# Refining a minibinder against an Hcp1 family protein

The starting design was an 84-residue minibinder that laid its first helix across the target's strands and paired its second strand with one of them. The target was an Hcp1 family type VI secretion system effector from Acidobacteriaceae. All structures and binding changes described here were predicted by computation rather than observed in an experiment.

Target sequence: MAVDFFLELDEINGESKDAKHTDQITIQSFSWGARQHTSVSGTGGSGAGRATLADLMVTKEYDASSGPIYKALLLGTHIKTGVLSAVKSGGDGSAFLTISLGELFITSIQIGASNETPTESVTFSYNHIETAYMQQMENGQIQAKAPVIYDLKANQVS

Starting binder sequence: SPDDEAFAAVGKAFVDYAPSLVALFKKNGTPEEFDQAAEDFKRTMDQIKKDNPSLDFELEWIRTEDKEAGVIENIFRFTARSRQ

Along the binder's first helix, D4 formed a salt bridge with target K88, while F7, V15, V22 and F25 met a surface that included target F96, Y133, Y150 and A51. The binder's second strand made backbone hydrogen bonds from target W32 to V40. Each step edited the template, meaning the best design up to that point.

## Step 1: Positions 72 and 78

The edits were I to V at position 72 and F to S at position 78. Binder I72 had bonded to the backbone of target T38 and touched V40, while binder F78 had bonded to the backbone of target W32 and rested on F30. With both edits, predicted binding rose sharply, and this became the template.

The strand pairing slid by two residues: binder V72 now bonded to target Q36, and binder S78 to target F30, while also touching target F5. Losing the bulky ring may have allowed the new alignment, though this step alone could not separate the edits.

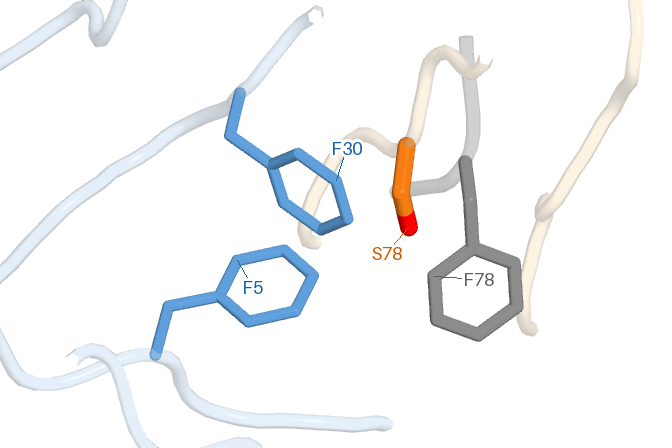
F to S at position 78, with the old binder overlaid on the new pose: old side chain gray, new one orange, target F5 and F30 blue. Throughout, dashed lines are the polar contacts of just the one model drawn; some don't hold up in repeat predictions, and the text doesn't count them.

## Step 2: Positions 22 and 56

Next came V to F at position 22 and D to V at position 56. In the binder's first helix, V22 had nestled against target W32, I149 and Y150, and its loop residue D56 had bonded to the backbone of target M1. Computed affinity turned out much lower, and the template was kept.

The variant could not be placed reliably. The ring may have crowded the helix's seat, or valine may have disturbed the loop.

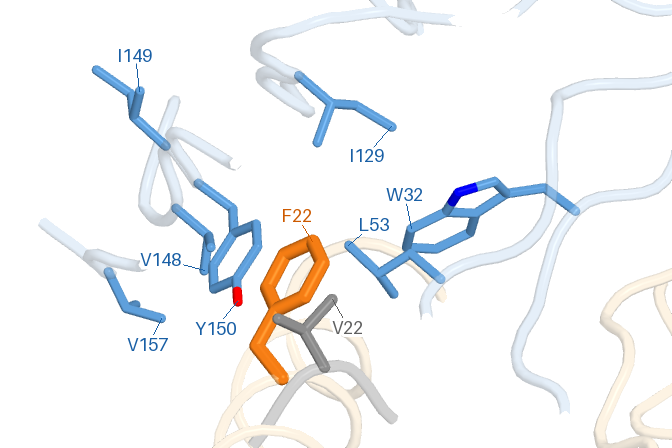
V to F at position 22, with target W32, I149 and Y150.

## Step 3: Position 84

The edit Q to R at position 84 changed the binder's last residue, which had no lasting contact with the target. Relative to the template, the variant was predicted to bind about the same and was not kept.

Arginine found no stable partner either, which probably explains why the added charge mattered little.

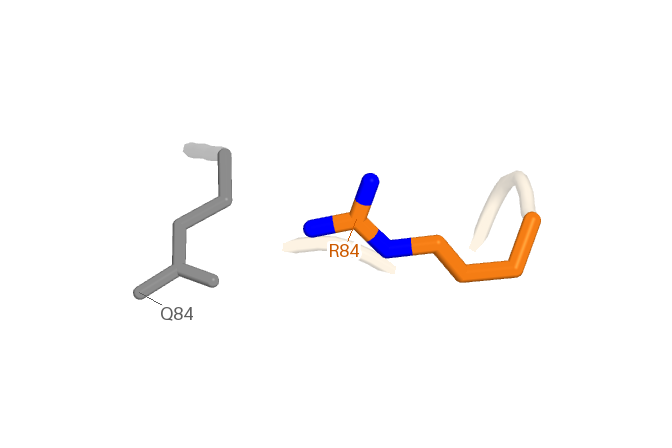
Q to R at position 84, with no target residue near enough to draw.

## Step 4: Position 18

The edit A to L at position 18 enlarged a first-helix residue that had only grazed target W32 and I149. In this binder, it greatly reduced modelled binding and was dropped.

Leucine reached target W32, T131 and V148, but binder V22 lost its hold on target W32 and I149. A larger side chain can gain contacts while wedging its neighbors away, as this one may have done.

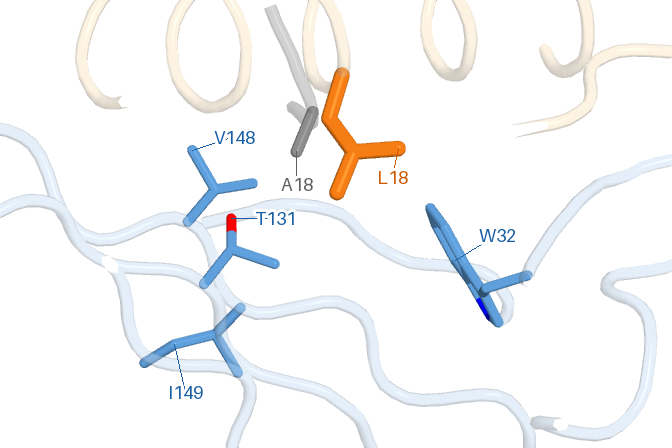
A to L at position 18, with target W32, T131, V148 and I149.

## Step 5: Position 12

The edit K to I at position 12 replaced a first-helix lysine lying against target Y133. I'd call it a heavy loser for predicted binding, so lysine stayed.

No dependable complex emerged to explain the loss. Lysine can lay its flexible chain along an aromatic ring while keeping its charge in water, which branched isoleucine may have been unable to imitate.

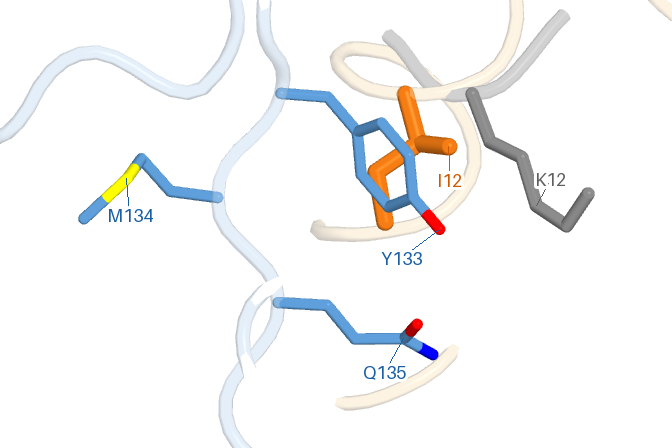
K to I at position 12, with target Y133, M134 and Q135.

## Step 6: Position 83

The edit R to Y at position 83, in the binder's tail, replaced an arginine that had formed a salt bridge with target D4. When it was tried, binding rose, per the model, and the variant became the template.

Tyrosine lay against target T26 and Q28. Elsewhere, binder P31 and F34 gained contacts while binder F14 and V22 lost some. Exposed salt bridges often contribute little, so a broad ring may have been the better trade.

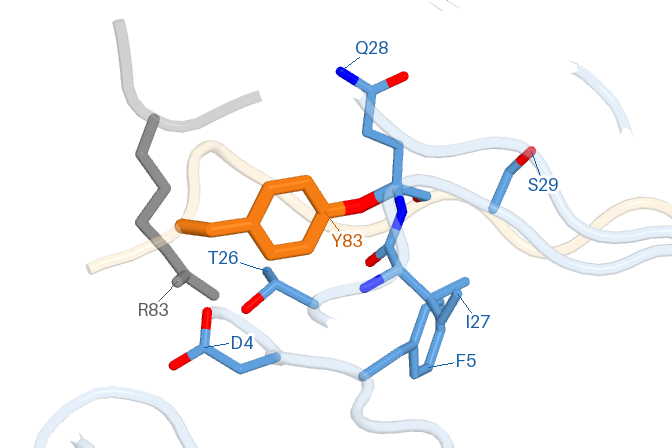
R to Y at position 83, with target D4, T26 and Q28.

## Step 7: Positions 3 and 4

This step combined D to A at position 3 with D to P at position 4, at the start of the first helix. Binder D3 had touched target M1, and binder D4 had formed the salt bridge with target K88. Predicted affinity turned out far lower, and neither edit was kept.

The model gave no trustworthy arrangement. Proline could not retain the charge pairing and may have altered the helix, but the alanine could also have contributed.

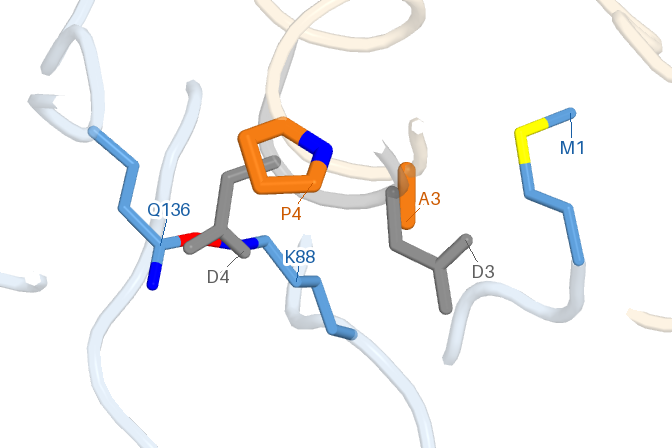
D to A at position 3 and D to P at position 4, with target M1, K88 and Q136.

## Step 8: Position 75

The edit I to M at position 75 changed a second-strand residue resting on target S31, W32 and G33. Relative to the template, the variant was expected to bind about equally, so isoleucine remained.

Methionine kept those contacts and also reached target A54. Its greater flexibility may have offset the extra reach.

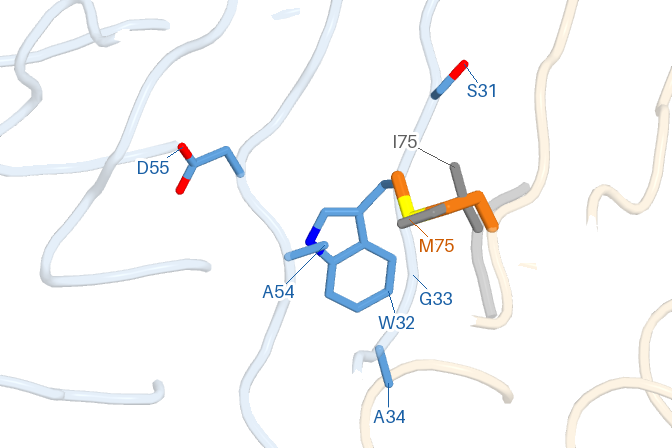
I to M at position 75, with target S31, W32, G33 and A54.

## Step 9: Positions 29 and 74

The edits were G to Y at position 29 and N to I at position 74. Binder G29, in a loop, had no persistent target contact, while binder N74, in the second strand, had bonded to the backbone of target A34. In this binder, the pair sharply reduced computed binding and was discarded.

Isoleucine kept the backbone bond, and binder Y29 made hydrogen bonds to target Q36 and G49. However, binder P31 left target Q36, and binder F57 left target F5. Replacing glycine may have strained the loop, though neither edit was tested alone.

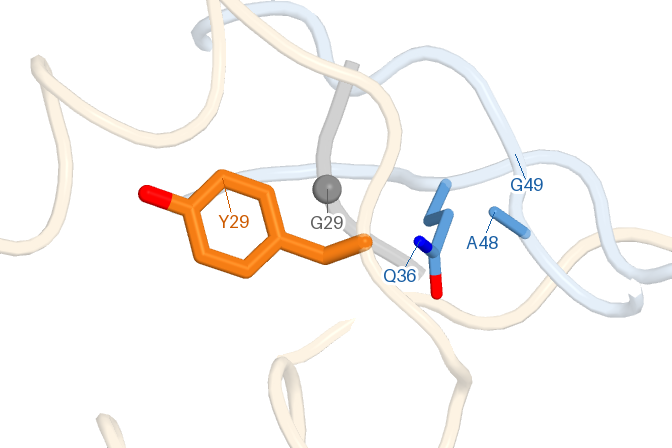
G to Y at position 29, with target Q36, A48 and G49.

## Step 10: Position 34

The edit F to Q at position 34 replaced a second-helix ring that had covered target A34, Q36 and A51. I'd call it a loser by a wide margin for predicted binding, and the template stood.

The variant's placement was uncertain. Polar glutamine was probably a poor substitute for a flat, nonpolar face over the target's alanines.

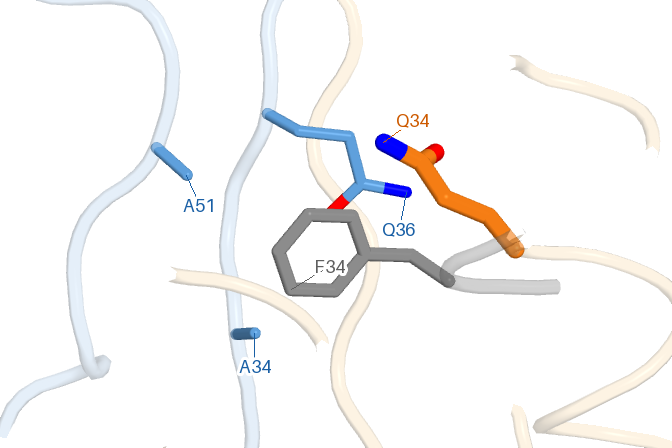
F to Q at position 34, with target A34, Q36 and A51.

## Step 11: Position 26

The edit K to Y at position 26 changed a lysine late in the first helix that had just brushed target N155 and V157. With tyrosine tried there, binding dropped steeply, per the model, and lysine was retained.

No reliable structure resulted. The lysine's slight contacts did not explain so large a loss, but a rigid ring may have lacked room.

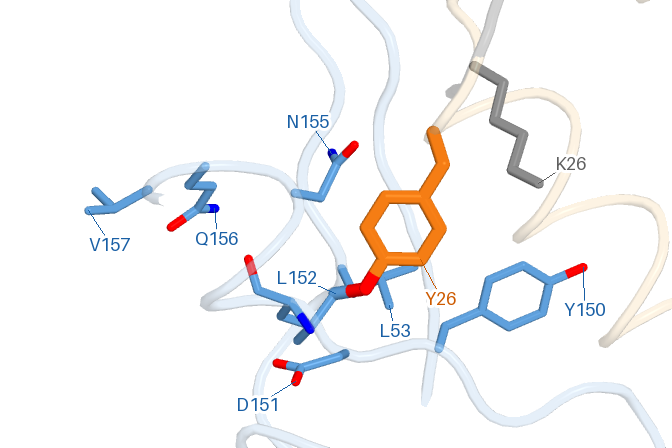
K to Y at position 26, with target Y150, N155 and V157.

## Step 12: Positions 71 and 75

Both edits lay in the second strand: V to D at position 71 and I to W at position 75. Binder V71 had leaned on target R35, and binder I75 on target S31, W32 and G33. Modelled affinity turned out much lower, so both were set aside.

Aspartate made a hydrogen bond to target H37, and tryptophan touched target S31, W32 and A54. These contacts offered no clear explanation, though removing two strand-favoring, branched residues may have weakened the pairing.

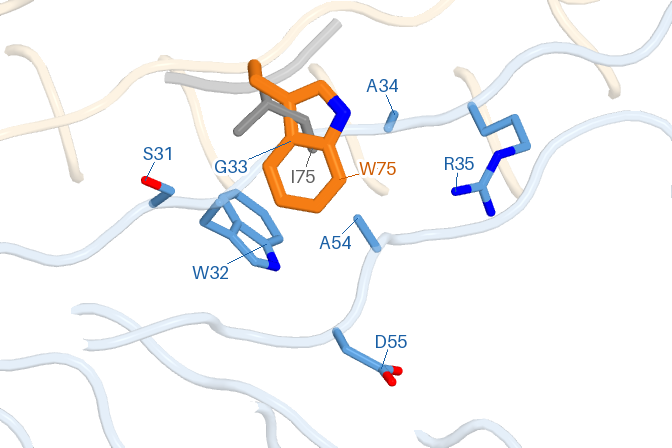
I to W at position 75, with target S31, W32, G33 and A54.

## Step 13: Position 78

The edit S to F at position 78 restored the starting residue. The serine had touched target F5 and F30 and bonded to the latter's backbone. Relative to the template, the variant was predicted to bind far worse, so serine stayed.

The binder shifted, and its F78 bonded to the backbone of target W32 again. Because binder V72 was unchanged, this isolated position 78 and suggested that its side chain governed the strand alignment.

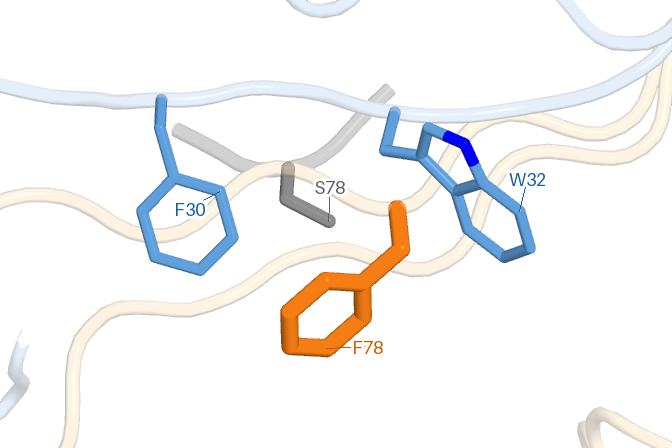
S to F at position 78, with target F30 and W32.

## Step 14: Position 26

The edit K to F at position 26 again replaced the lysine that skimmed target N155 and V157. In this binder, it strongly reduced predicted binding and was rejected.

The model could not settle on a complex. Since tyrosine had behaved alike, the ring itself was a likelier cause than tyrosine's hydroxyl.

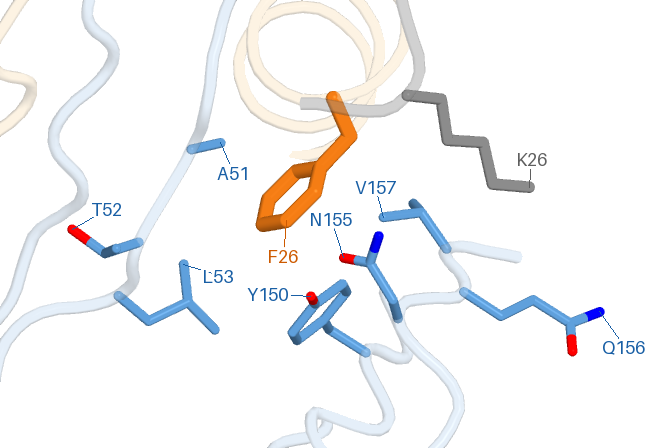
K to F at position 26, with target Y150, N155 and V157.

## Step 15: Position 7

The edit F to I at position 7 changed a first-helix ring seated among target M1, V3, K88 and F96. I'd call it neutral for predicted binding, and it was not carried forward.

Isoleucine lost target V3 but kept the rest, suggesting that nonpolar bulk mattered more here than aromaticity.

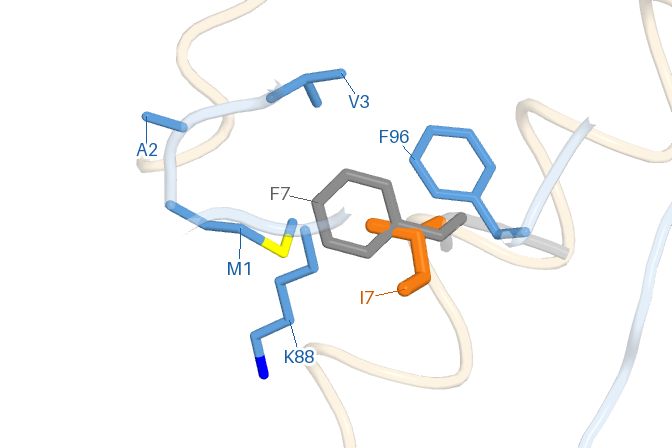
F to I at position 7, with target M1, V3, K88 and F96.

## Step 16: Positions 1 and 26

This step paired S to E at position 1 with K to Q at position 26. Binder S1 had no stable target partner, and binder K26 had lightly met target N155 and V157. With both tried, binding held steady, per the model, and the template was unchanged.

Glutamate stayed free, while glutamine rested on target Y150. Unless the edits cancelled out, position 26 seemed to need a flexible, polar side chain more than a positive charge.

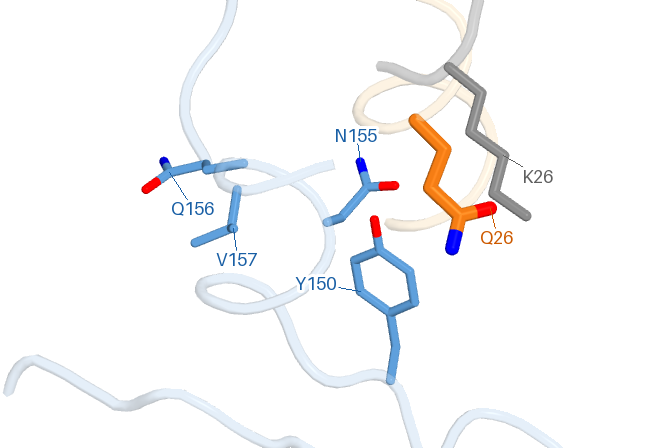
K to Q at position 26, with target Y150, N155 and V157.

## Step 17: Position 81

The edit R to L at position 81 changed a tail residue in marginal contact with target V3. Computed affinity turned out essentially unchanged, and arginine was kept.

Leucine made no lasting contact, so this side chain probably contributed little.

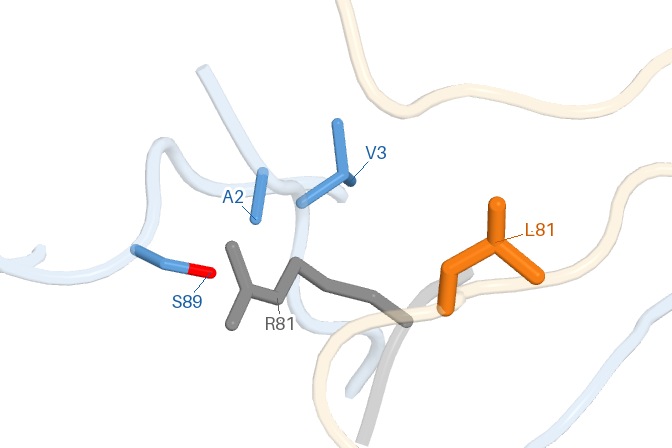
R to L at position 81, with target A2, V3 and S89.

## Step 18: Position 19

The edit P to R at position 19 replaced a proline within the first helix that had rested on target V148. Relative to the template, the variant was predicted to bind better and was adopted.

Arginine kept that contact and added a hydrogen bond to the backbone of target A146, while binder V22 also reached target V148. The gain may have come from the new bond, from a more regular helix without proline, or from both.

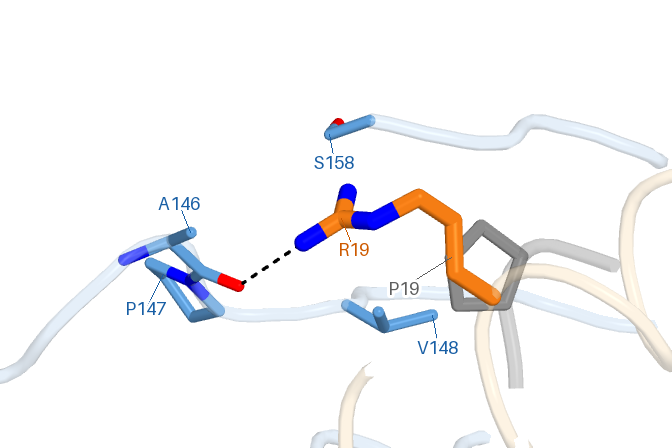
P to R at position 19, with target A146, P147 and V148.

## The resulting design

The best design came from step 18 and was predicted to bind far better than the start, with a confidently modelled interface. It carried P to R at position 19, I to V at position 72, F to S at position 78 and R to Y at position 83.

Final binder sequence: SPDDEAFAAVGKAFVDYARSLVALFKKNGTPEEFDQAAEDFKRTMDQIKKDNPSLDFELEWIRTEDKEAGVVENIFRSTARSYQ

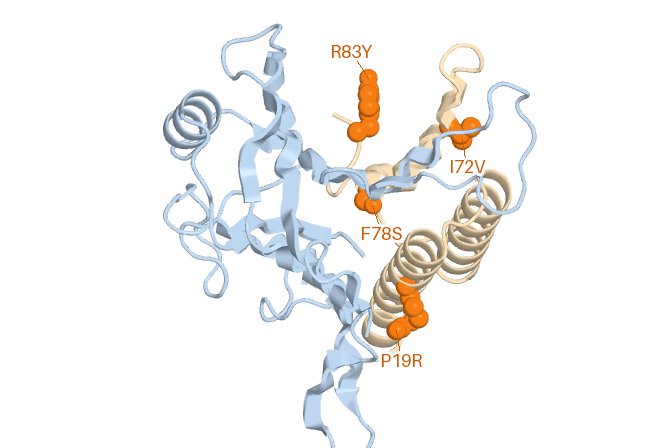
The whole final complex, with the target pale blue, the binder pale orange and side chains that differ from the start as orange spheres.

## What this target wants from a binder

The predictions favored a binder strand paired along target F30 to T38, with a small serine at position 78 opposite target F30. They also favored tyrosine at position 83, although its contacts did not persist in the final model.

In the binder's helices, the favored designs had nonpolar bulk at position 7 against target F96, lysine at 12 against target Y133, a small residue at 18 beside target W32, arginine at 19 reaching target A146, and phenylalanine at 34 over target A34 and A51. Position 26 suited a flexible, polar side chain. Binder F14, V15, L21 and F25 supplied further nonpolar contact but were never varied.

The predictions argued against rings at positions 26 and 78, leucine at 18, isoleucine at 12 and glutamine at 34. More tentatively, since the evidence came from paired edits, they favored leaving binder D3, D4, V22, G29, D56, V71 and N74 alone and avoiding tryptophan at position 75.